Designing a minibinder against a bacterial Rrf2 regulator

The target is a bacterial transcriptional regulator of the BadM/Rrf2 family.

Target sequence: MLSAKCKYGLKAMVYIARRGDKGPVLIAEIAEAENIPKKFLDVILLELKVNGMLTSKKGKGGGYQLARRPGKITVADIVRVLGGPNLAPVPCVSKLNYRPCTDCRDEQTCVIRSVMLEVRDAIAAVLENVTLEEMSNRVPAAAQVLMFDI

Starting binder, 93 residues: DFEDFFEFLAKLAEILREMGGEELAEELERMKERLRANQSGDGLLRLAYEFRDFMEAFRRDPFENEEEKEMFLEFLESFFEAMLKVLEEMLSQ

The two are predicted to dock like this:
Amino acid sequence: MLSAKCKYGLKAMVYIARRGDKGPVLIAEIAEAENIPKKFLDVILLELKVNGMLTSKKGKGGGYQLARRPGKITVADIVRVLGGPNLAPVPCVSKLNYRPCTDCRDEQTCVIRSVMLEVRDAIAAVLENVTLEEMSNRVPAAAQVLMFDI
Amino acid sequence: DFEDFFEFLAKLAEILREMGGEELAEELERMKERLRANQSGDGLLRLAYEFRDFMEAFRRDPFENEEEKEMFLEFLESFFEAMLKVLEEMLSQ
């Protein structure tokens, strides 16, 4: 499952992508618009910058902007930066906190692990086929209904 | 880059202070200063061992806001993973 950290990062990246060519975006602007605690957002944006997703500009008119075109960034790219092994449904498929289950005799024959690997892989496959551009341009079904009623 | 690690450690310590974890924040600041004094593969390896022990101490420490504690643990795990990745790259040369 996606963590709150990952969700905040995705919301921030979508917000920045929607700002387009209007220059760098201030942390405070993102935090207020997306209702994200600024202290955690600060670390999230730094992590995205260090991993090549964002660039920053200091001083007046500064902030964060995309390092690449939104059509060149997949949702999987963002999730790998922020959420990595946190998508592991059980410890035996975790990259960082790997632990064999205490009741498991053989991981290669564990049916629970077999299914959970498929779940992990299916999530990754979906996320690799959605770009930041595509996600930022989506109109939720609820919003589509409201547009027609007006 | 070691400057990125210093910046992360400083931000993590700041969050801990806001969460009421002053002693843990001081521990992160001490780890930062030890890395600053030895900006090498050995310095980073030492930090990785100390940081793993720090994460275990953090997991045991009760915090009022369990949601913030769980989110902060994700930042700690991400930082640890980043250190391991850099160490792995250094060893593969």

The site is mostly helical. It takes in the target's S3, A4, K5 and Y8, along with a stretch from K39 to V50 where charged and hydrophobic side chains mix. The binder faces it with helices 1 and 4. Every structure and binding outcome here comes from computation, and nothing has been measured. Each variant is built on, and compared with, the best design so far, called the template. Substitutions are always in the binder.

What happens with M to V at position 71 and F to L at position 75?

Result: Predicted binding is stronger, and this variant becomes the template. Both side chains on helix 4 shrink but stay hydrophobic. V71 keeps the target's Y8 and F40 while giving up A4 and K5, and L75 keeps the target's K5, F40 and V43 while giving up I44. Elsewhere, binder L12 now reaches target V43, and binder F72 reaches target F40. Less bulk may let the helices settle better, though neither substitution can be credited alone.

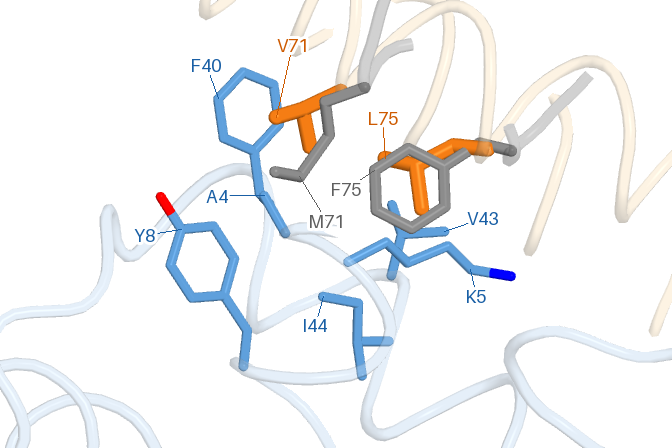
M to V at 71 and F to L at 75 near target Y8, F40 and V43, with old side chains gray, new ones orange and target residues blue. These views use one predicted model apiece and draw its polar contacts as dashes; the text goes by what most predictions agree on, which may be fewer bonds.

How does the design respond to E to K at position 7 with L to F at position 75?

Result: The pair is computed to be unfavorable. On helix 1, E7 lies against the target's L46, whereas K7 sits near the target's K49, a like charge. F75 regains target I44, but binder L12 loses target V43 and binder V71 trades target Y8 for A4. Repulsion, the returning bulk or both could be responsible.

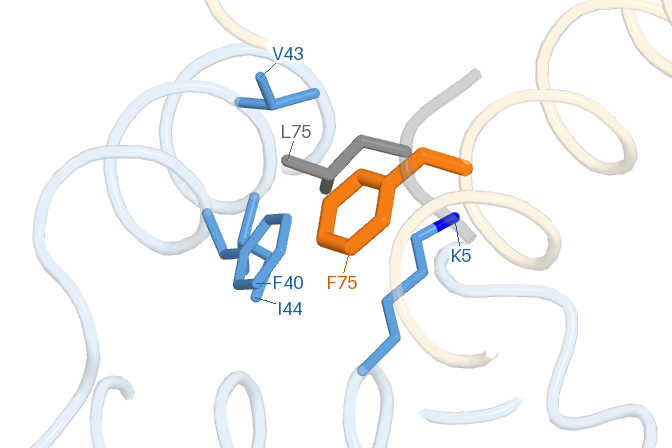
L to F at 75, with target K5, F40, V43 and I44.

What about E to Q at position 74 and E to A at position 81?

Result: Predicted binding is about the same, so the template stays. Q74 still rests against the target's K5 but lacks the hydrogen bond that E74 makes to target S3. Binder E81 only grazes target N97, and alanine makes no lasting contact. Neither acid appears essential.

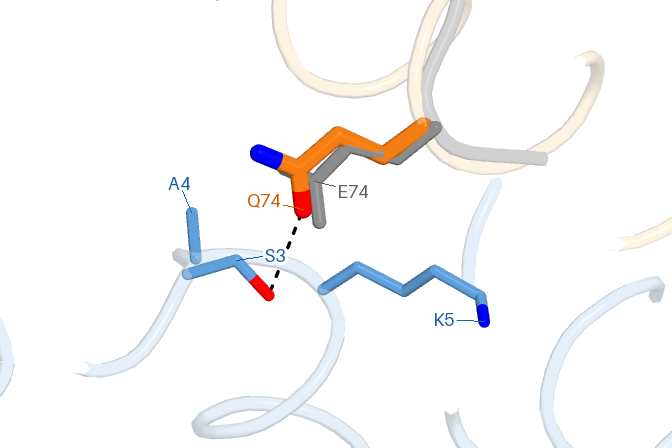
E to Q at 74, with target S3, A4 and K5.

And if E to Q at position 74 comes with L to Q at position 75?

Result: The calculation disfavors this variant. Q74 swaps the hydrogen bond to target S3 for one to the backbone of target K5. Q75 keeps leucine's neighbors and adds a hydrogen bond to the backbone of target F40. Since Q74 was tolerated in the previous variant, Q75 is the likelier cause. Burying an amide beside the target's F40 and V43 may cost more than the new bond repays.

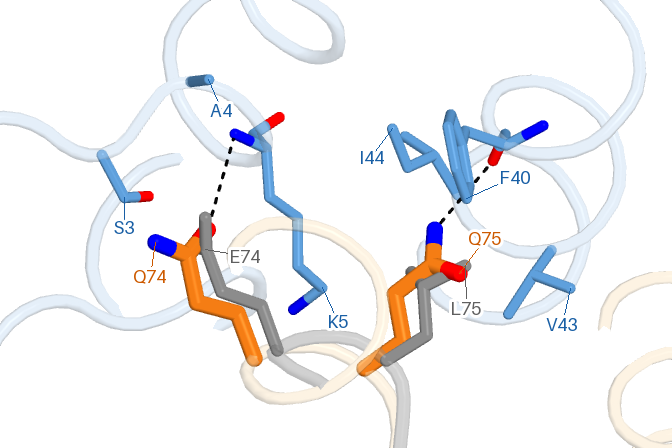
L to Q at 75 and E to Q at 74, with target S3, K5, F40 and V43.

What follows from F to H at position 8 and I to Y at position 15?

Result: Predicted binding is far weaker. The variant has no reliable modelled placement, so its contacts cannot be read. In the template, F8 spans the target's V43, L46, E47 and V50, and I15 touches the target's K39 and F40. A more polar ring at 8 or a bulkier side chain at 15 could each disturb helix 1.

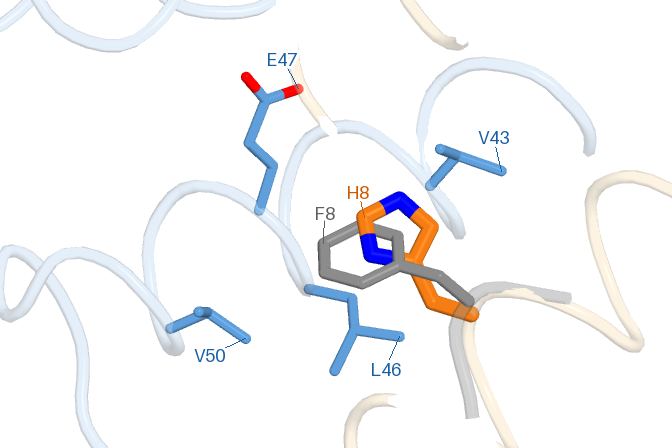
F to H at 8, with target V43, L46, E47 and V50.

How do E to Y at position 68 and E to Y at position 81 fare?

Result: Binding is predicted to be weaker. E68, on helix 4, forms a salt bridge with the target's K39 and touches F40. Y68 lies against the target's P37, K39 and F40 but cannot pair charges. Y81 gains contact with target L96, including a hydrogen bond to its backbone. The added contacts may not make up for the lost salt bridge.

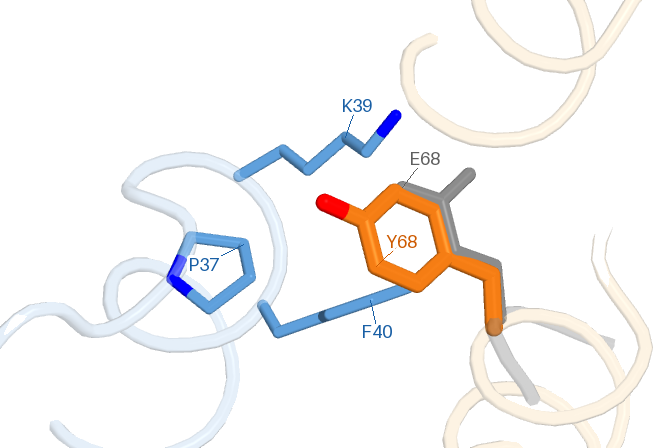
E to Y at 68, with target P37, K39 and F40.

What do E to K at position 74 and L to P at position 75 do?

Result: They are computed to be highly unfavorable. The prediction cannot place this binder with any certainty, so the explanation rests on general chemistry. Proline lacks the backbone hydrogen that a helix needs and may distort helix 4 where L75 meets the target. K74 also puts a positive charge where the template touches target K5.

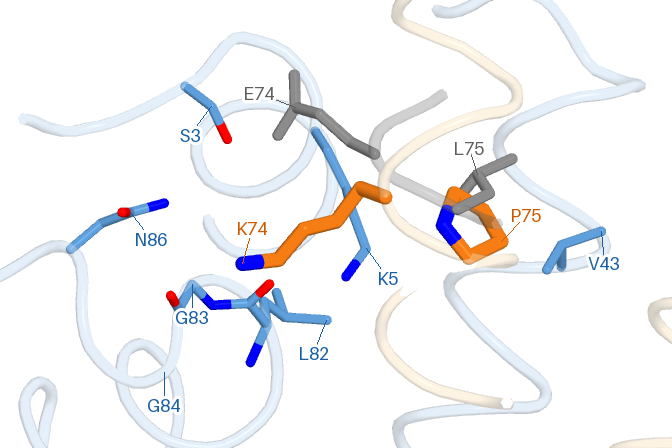
L to P at 75 and E to K at 74, with the variant laid onto the template's pose near target S3, K5 and V43.

What is the effect of D to I at position 4 and E to W at position 7?

Result: Predicted binding is weaker. I4 touches the target's V50 and W7 touches its L46, just as the acids do, so these more hydrophobic residues find no new partners. Meanwhile binder K11 loses target L46 and binder L12 loses target V43. The large tryptophan may be displacing its neighbors on helix 1.

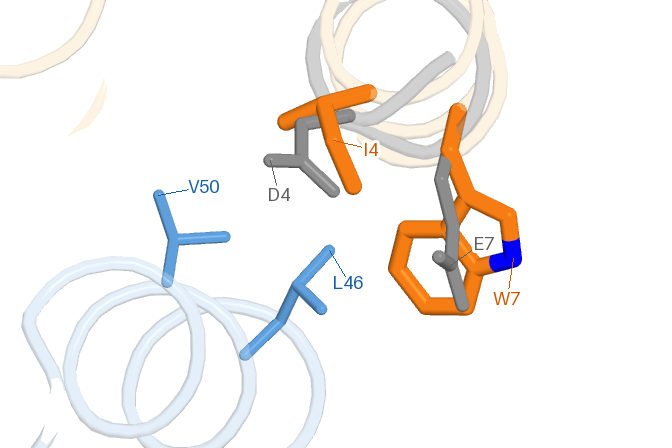
D to I at 4 and E to W at 7, with target L46 and V50.

What comes of E to R at position 68 and E to D at position 81?

Result: This pair is disfavored by the calculation. R68 touches the target's P37 and F40, but the salt bridge from this position to target K39 is gone, and binder E18 pairs with that lysine instead. D81 makes no lasting contact. Both replacements of E68 come with weaker predicted binding, suggesting that an acid suits the spot, although position 81 changes each time too.

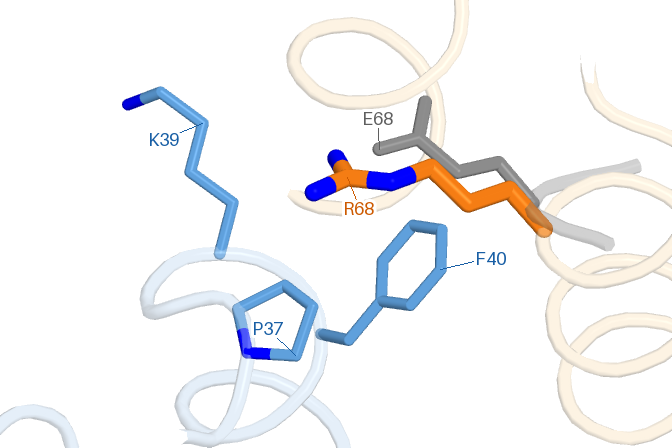
E to R at 68, with target P37, K39 and F40.

How about I to R at position 15 with E to A at position 81?

Result: Predicted binding falls sharply. R15 gains a salt bridge with the target's D42 and a hydrogen bond to the backbone of K39, but drops isoleucine's contact with F40. Binder L12 loses target V43, and binder E18 loses target K39. A81 was tolerated earlier, which points to the arginine. Its length and charge may fit poorly here despite the new bonds.

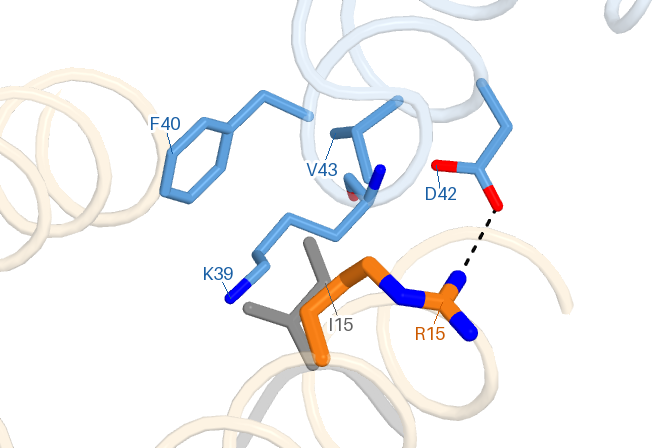
I to R at 15, with target K39, F40, D42 and V43.

What happens with D to E at position 4 and I to L at position 15?

Result: The calculation strongly disfavors them. E4 still touches target V50, and L15 still touches target K39 and F40, so the direct contacts do not explain the drop. However, binder K11 and L12 both lose target V43, and binder V71 loses target Y8. Leucine branches farther from the backbone than isoleucine does, which may shift how the helices sit.

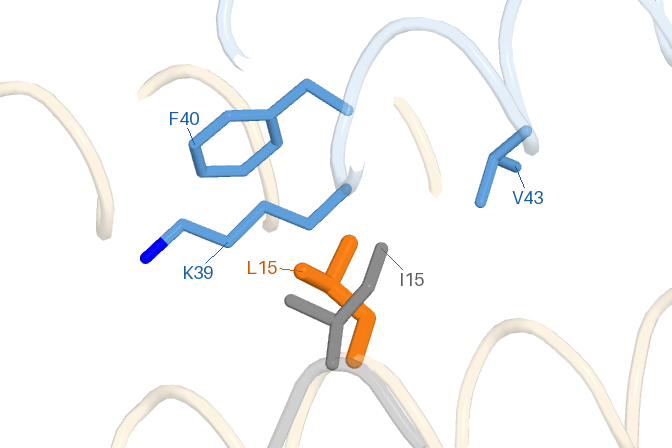
I to L at 15, with target K39, F40 and V43.

What if F to H at position 8 is paired with E to H at position 18?

Result: Binding is predicted to be much weaker. H8 keeps the target's V43, L46 and E47 but no longer reaches V50. H18 only brushes target K39, which E18 rests against. Both variants with H8 fare very poorly, consistent with this largely hydrophobic patch preferring phenylalanine, though the substitution is never tested alone.

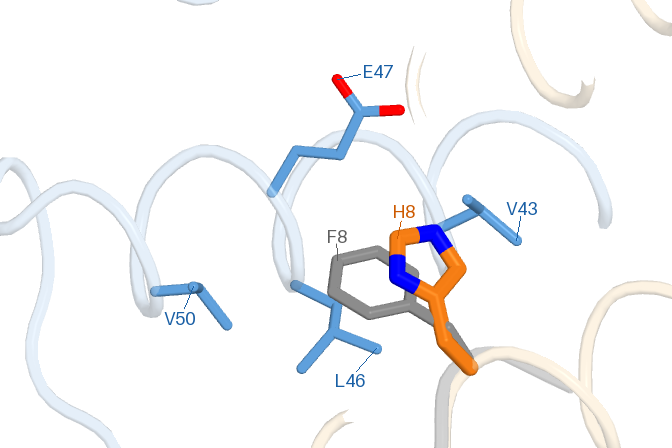
F to H at 8, with target V43, L46, E47 and V50.

How do I to A at position 15 and K to R at position 85 work out?

Result: The pair is computed to be favorable and is carried forward as the new template. A15 keeps target K39 and gives up F40, while binder M19, one helical turn along, now touches both. Binder K11 loses target V43. Neither lysine nor arginine at 85 makes a lasting target contact. Alanine making room for M19 is a plausible explanation, but a contribution from R85 cannot be excluded.

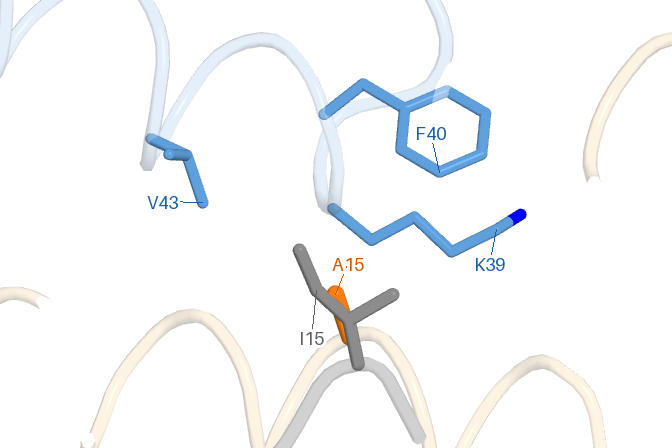
I to A at 15, with target K39, F40 and V43.

What about L to R at position 73 and A to G at position 82?

Result: Predicted binding hardly changes, and the template is kept. Both positions lie on helix 4 without a steady hold on the target, before or after. That probably explains why a new charge and a more flexible backbone are tolerated.

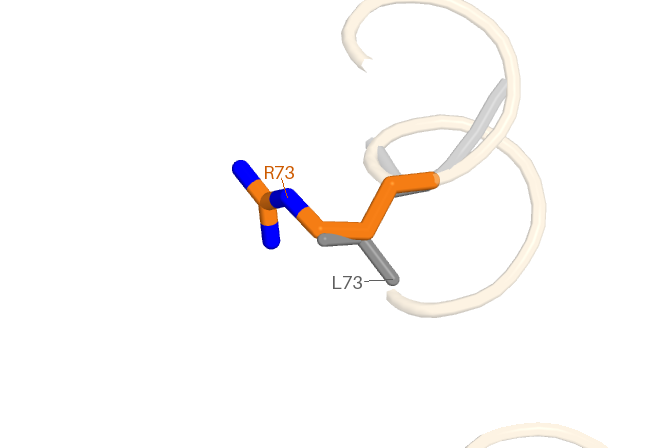
L to R at 73, with no target residue close enough to be drawn.

What is the outcome of D to M at position 4 and F to M at position 72?

Result: The calculation rates this variant about level with the template, which stays. M4 touches target V50 as aspartate does, and M72 takes over phenylalanine's contact with target F40. Position 72 apparently does not need an aromatic ring, and a hydrophobic residue at 4 brings no evident gain.

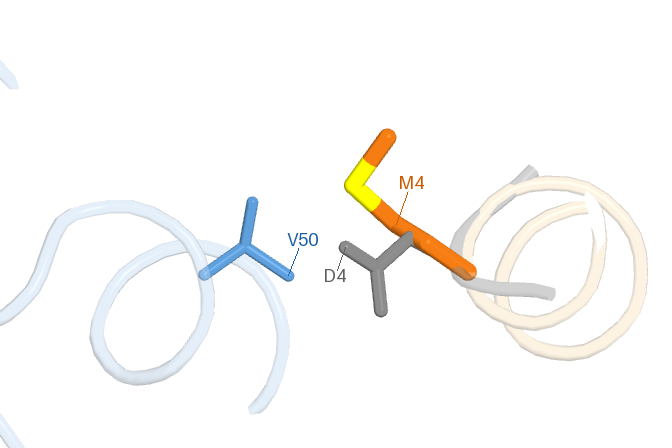
D to M at 4, with target V50.

How does the binder take F to P at position 8 and K to D at position 11?

Result: Predicted binding is far weaker, and the binder shifts on the target. P8 touches only target D42, abandoning the patch that F8 covers, and proline may also bend helix 1. K11 forms a salt bridge with target D42, whereas D11 sits near it as a like charge and pairs with target K38. Binder D4 and E7 also leave the target's V50 and L46. Shape and charge probably both contribute.

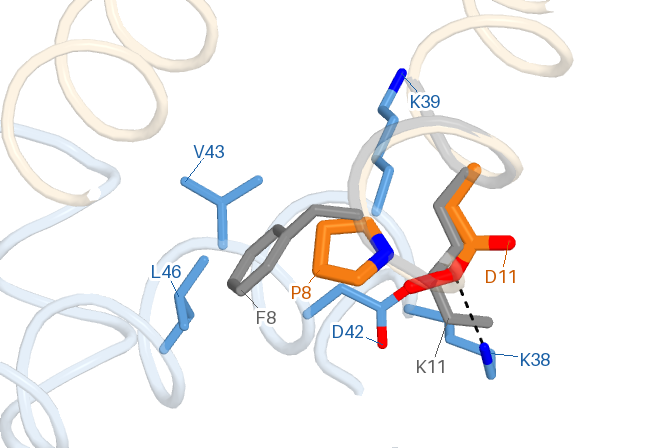
F to P at 8 and K to D at 11, with the old binder laid onto the new pose near target K38, K39, D42, V43 and L46.

What do A to L at position 15 and E to K at position 74 bring?

Result: They are strongly disfavored by the calculation. L15 reaches target F40 as well as K39, but binder M19 loses K39. As in the earlier variant with L15, binder L12 loses target V43 and binder V71 loses target Y8, which again suggests crowding. K74 lacks the hydrogen bond to target S3 and lies against the positive target K5, so it may share the blame.

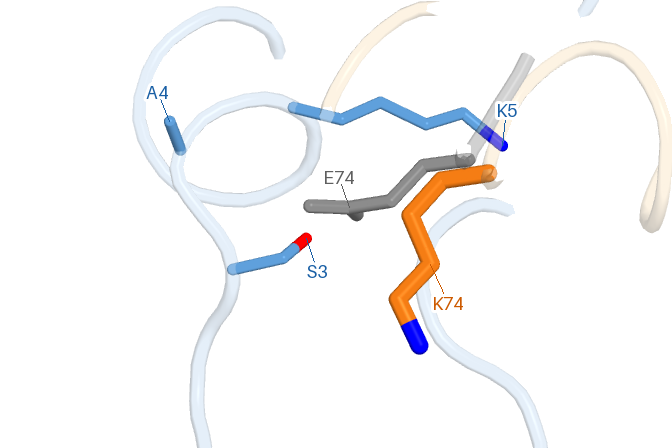
E to K at 74, with target S3, A4 and K5.

The best design overall carries M to V at position 71, F to L at position 75, I to A at position 15 and K to R at position 85. Its predicted binding is far stronger than the starting binder's, and its interface is modelled with confidence.

Final sequence: DFEDFFEFLAKLAEALREMGGEELAEELERMKERLRANQSGDGLLRLAYEFRDFMEAFRRDPFENEEEKEVFLELLESFFEAMLRVLEEMLSQ

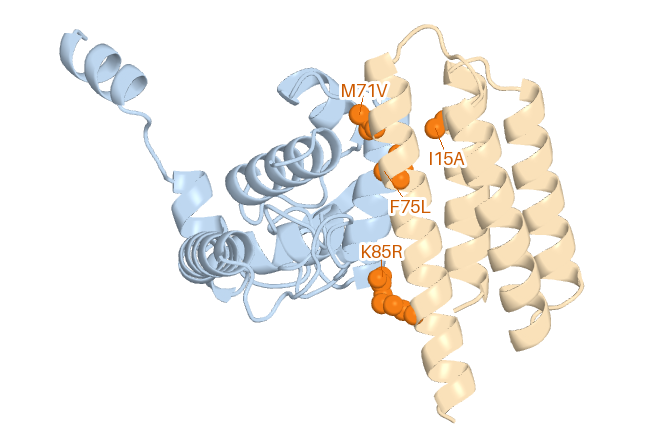
The whole final complex, with the target pale blue, the binder pale orange and the side chains that differ from the start shown as orange spheres.

For this target, the predictions favor a well-fitted hydrophobic center with complementary charges around it, bearing in mind that every substitution was tested in a pair. On binder helix 1, they favor phenylalanine at 8 over the target's V43, L46 and V50, with L12 against V43. They also favor a small residue at 15, which appears to let M19 reach the target's K39 and F40. On helix 4, they favor modest hydrophobic side chains, V71 and L75, around the target's Y8, F40 and V43, with phenylalanine or methionine at 72.

At the edges, the calculations favor a positive residue at binder position 11 for target D42 and an acid at 68 for target K39, while 74 accepts glutamate or glutamine. They argue against proline in either contact helix, histidine at 8, glutamine at 75, leucine, arginine or tyrosine at 15, and lysine at 7 or 74 beside the target's own lysines. Extra contacts or hydrogen bonds alone do not reliably improve predicted binding here, and both gains come with smaller side chains that seem to let their neighbors reach the target.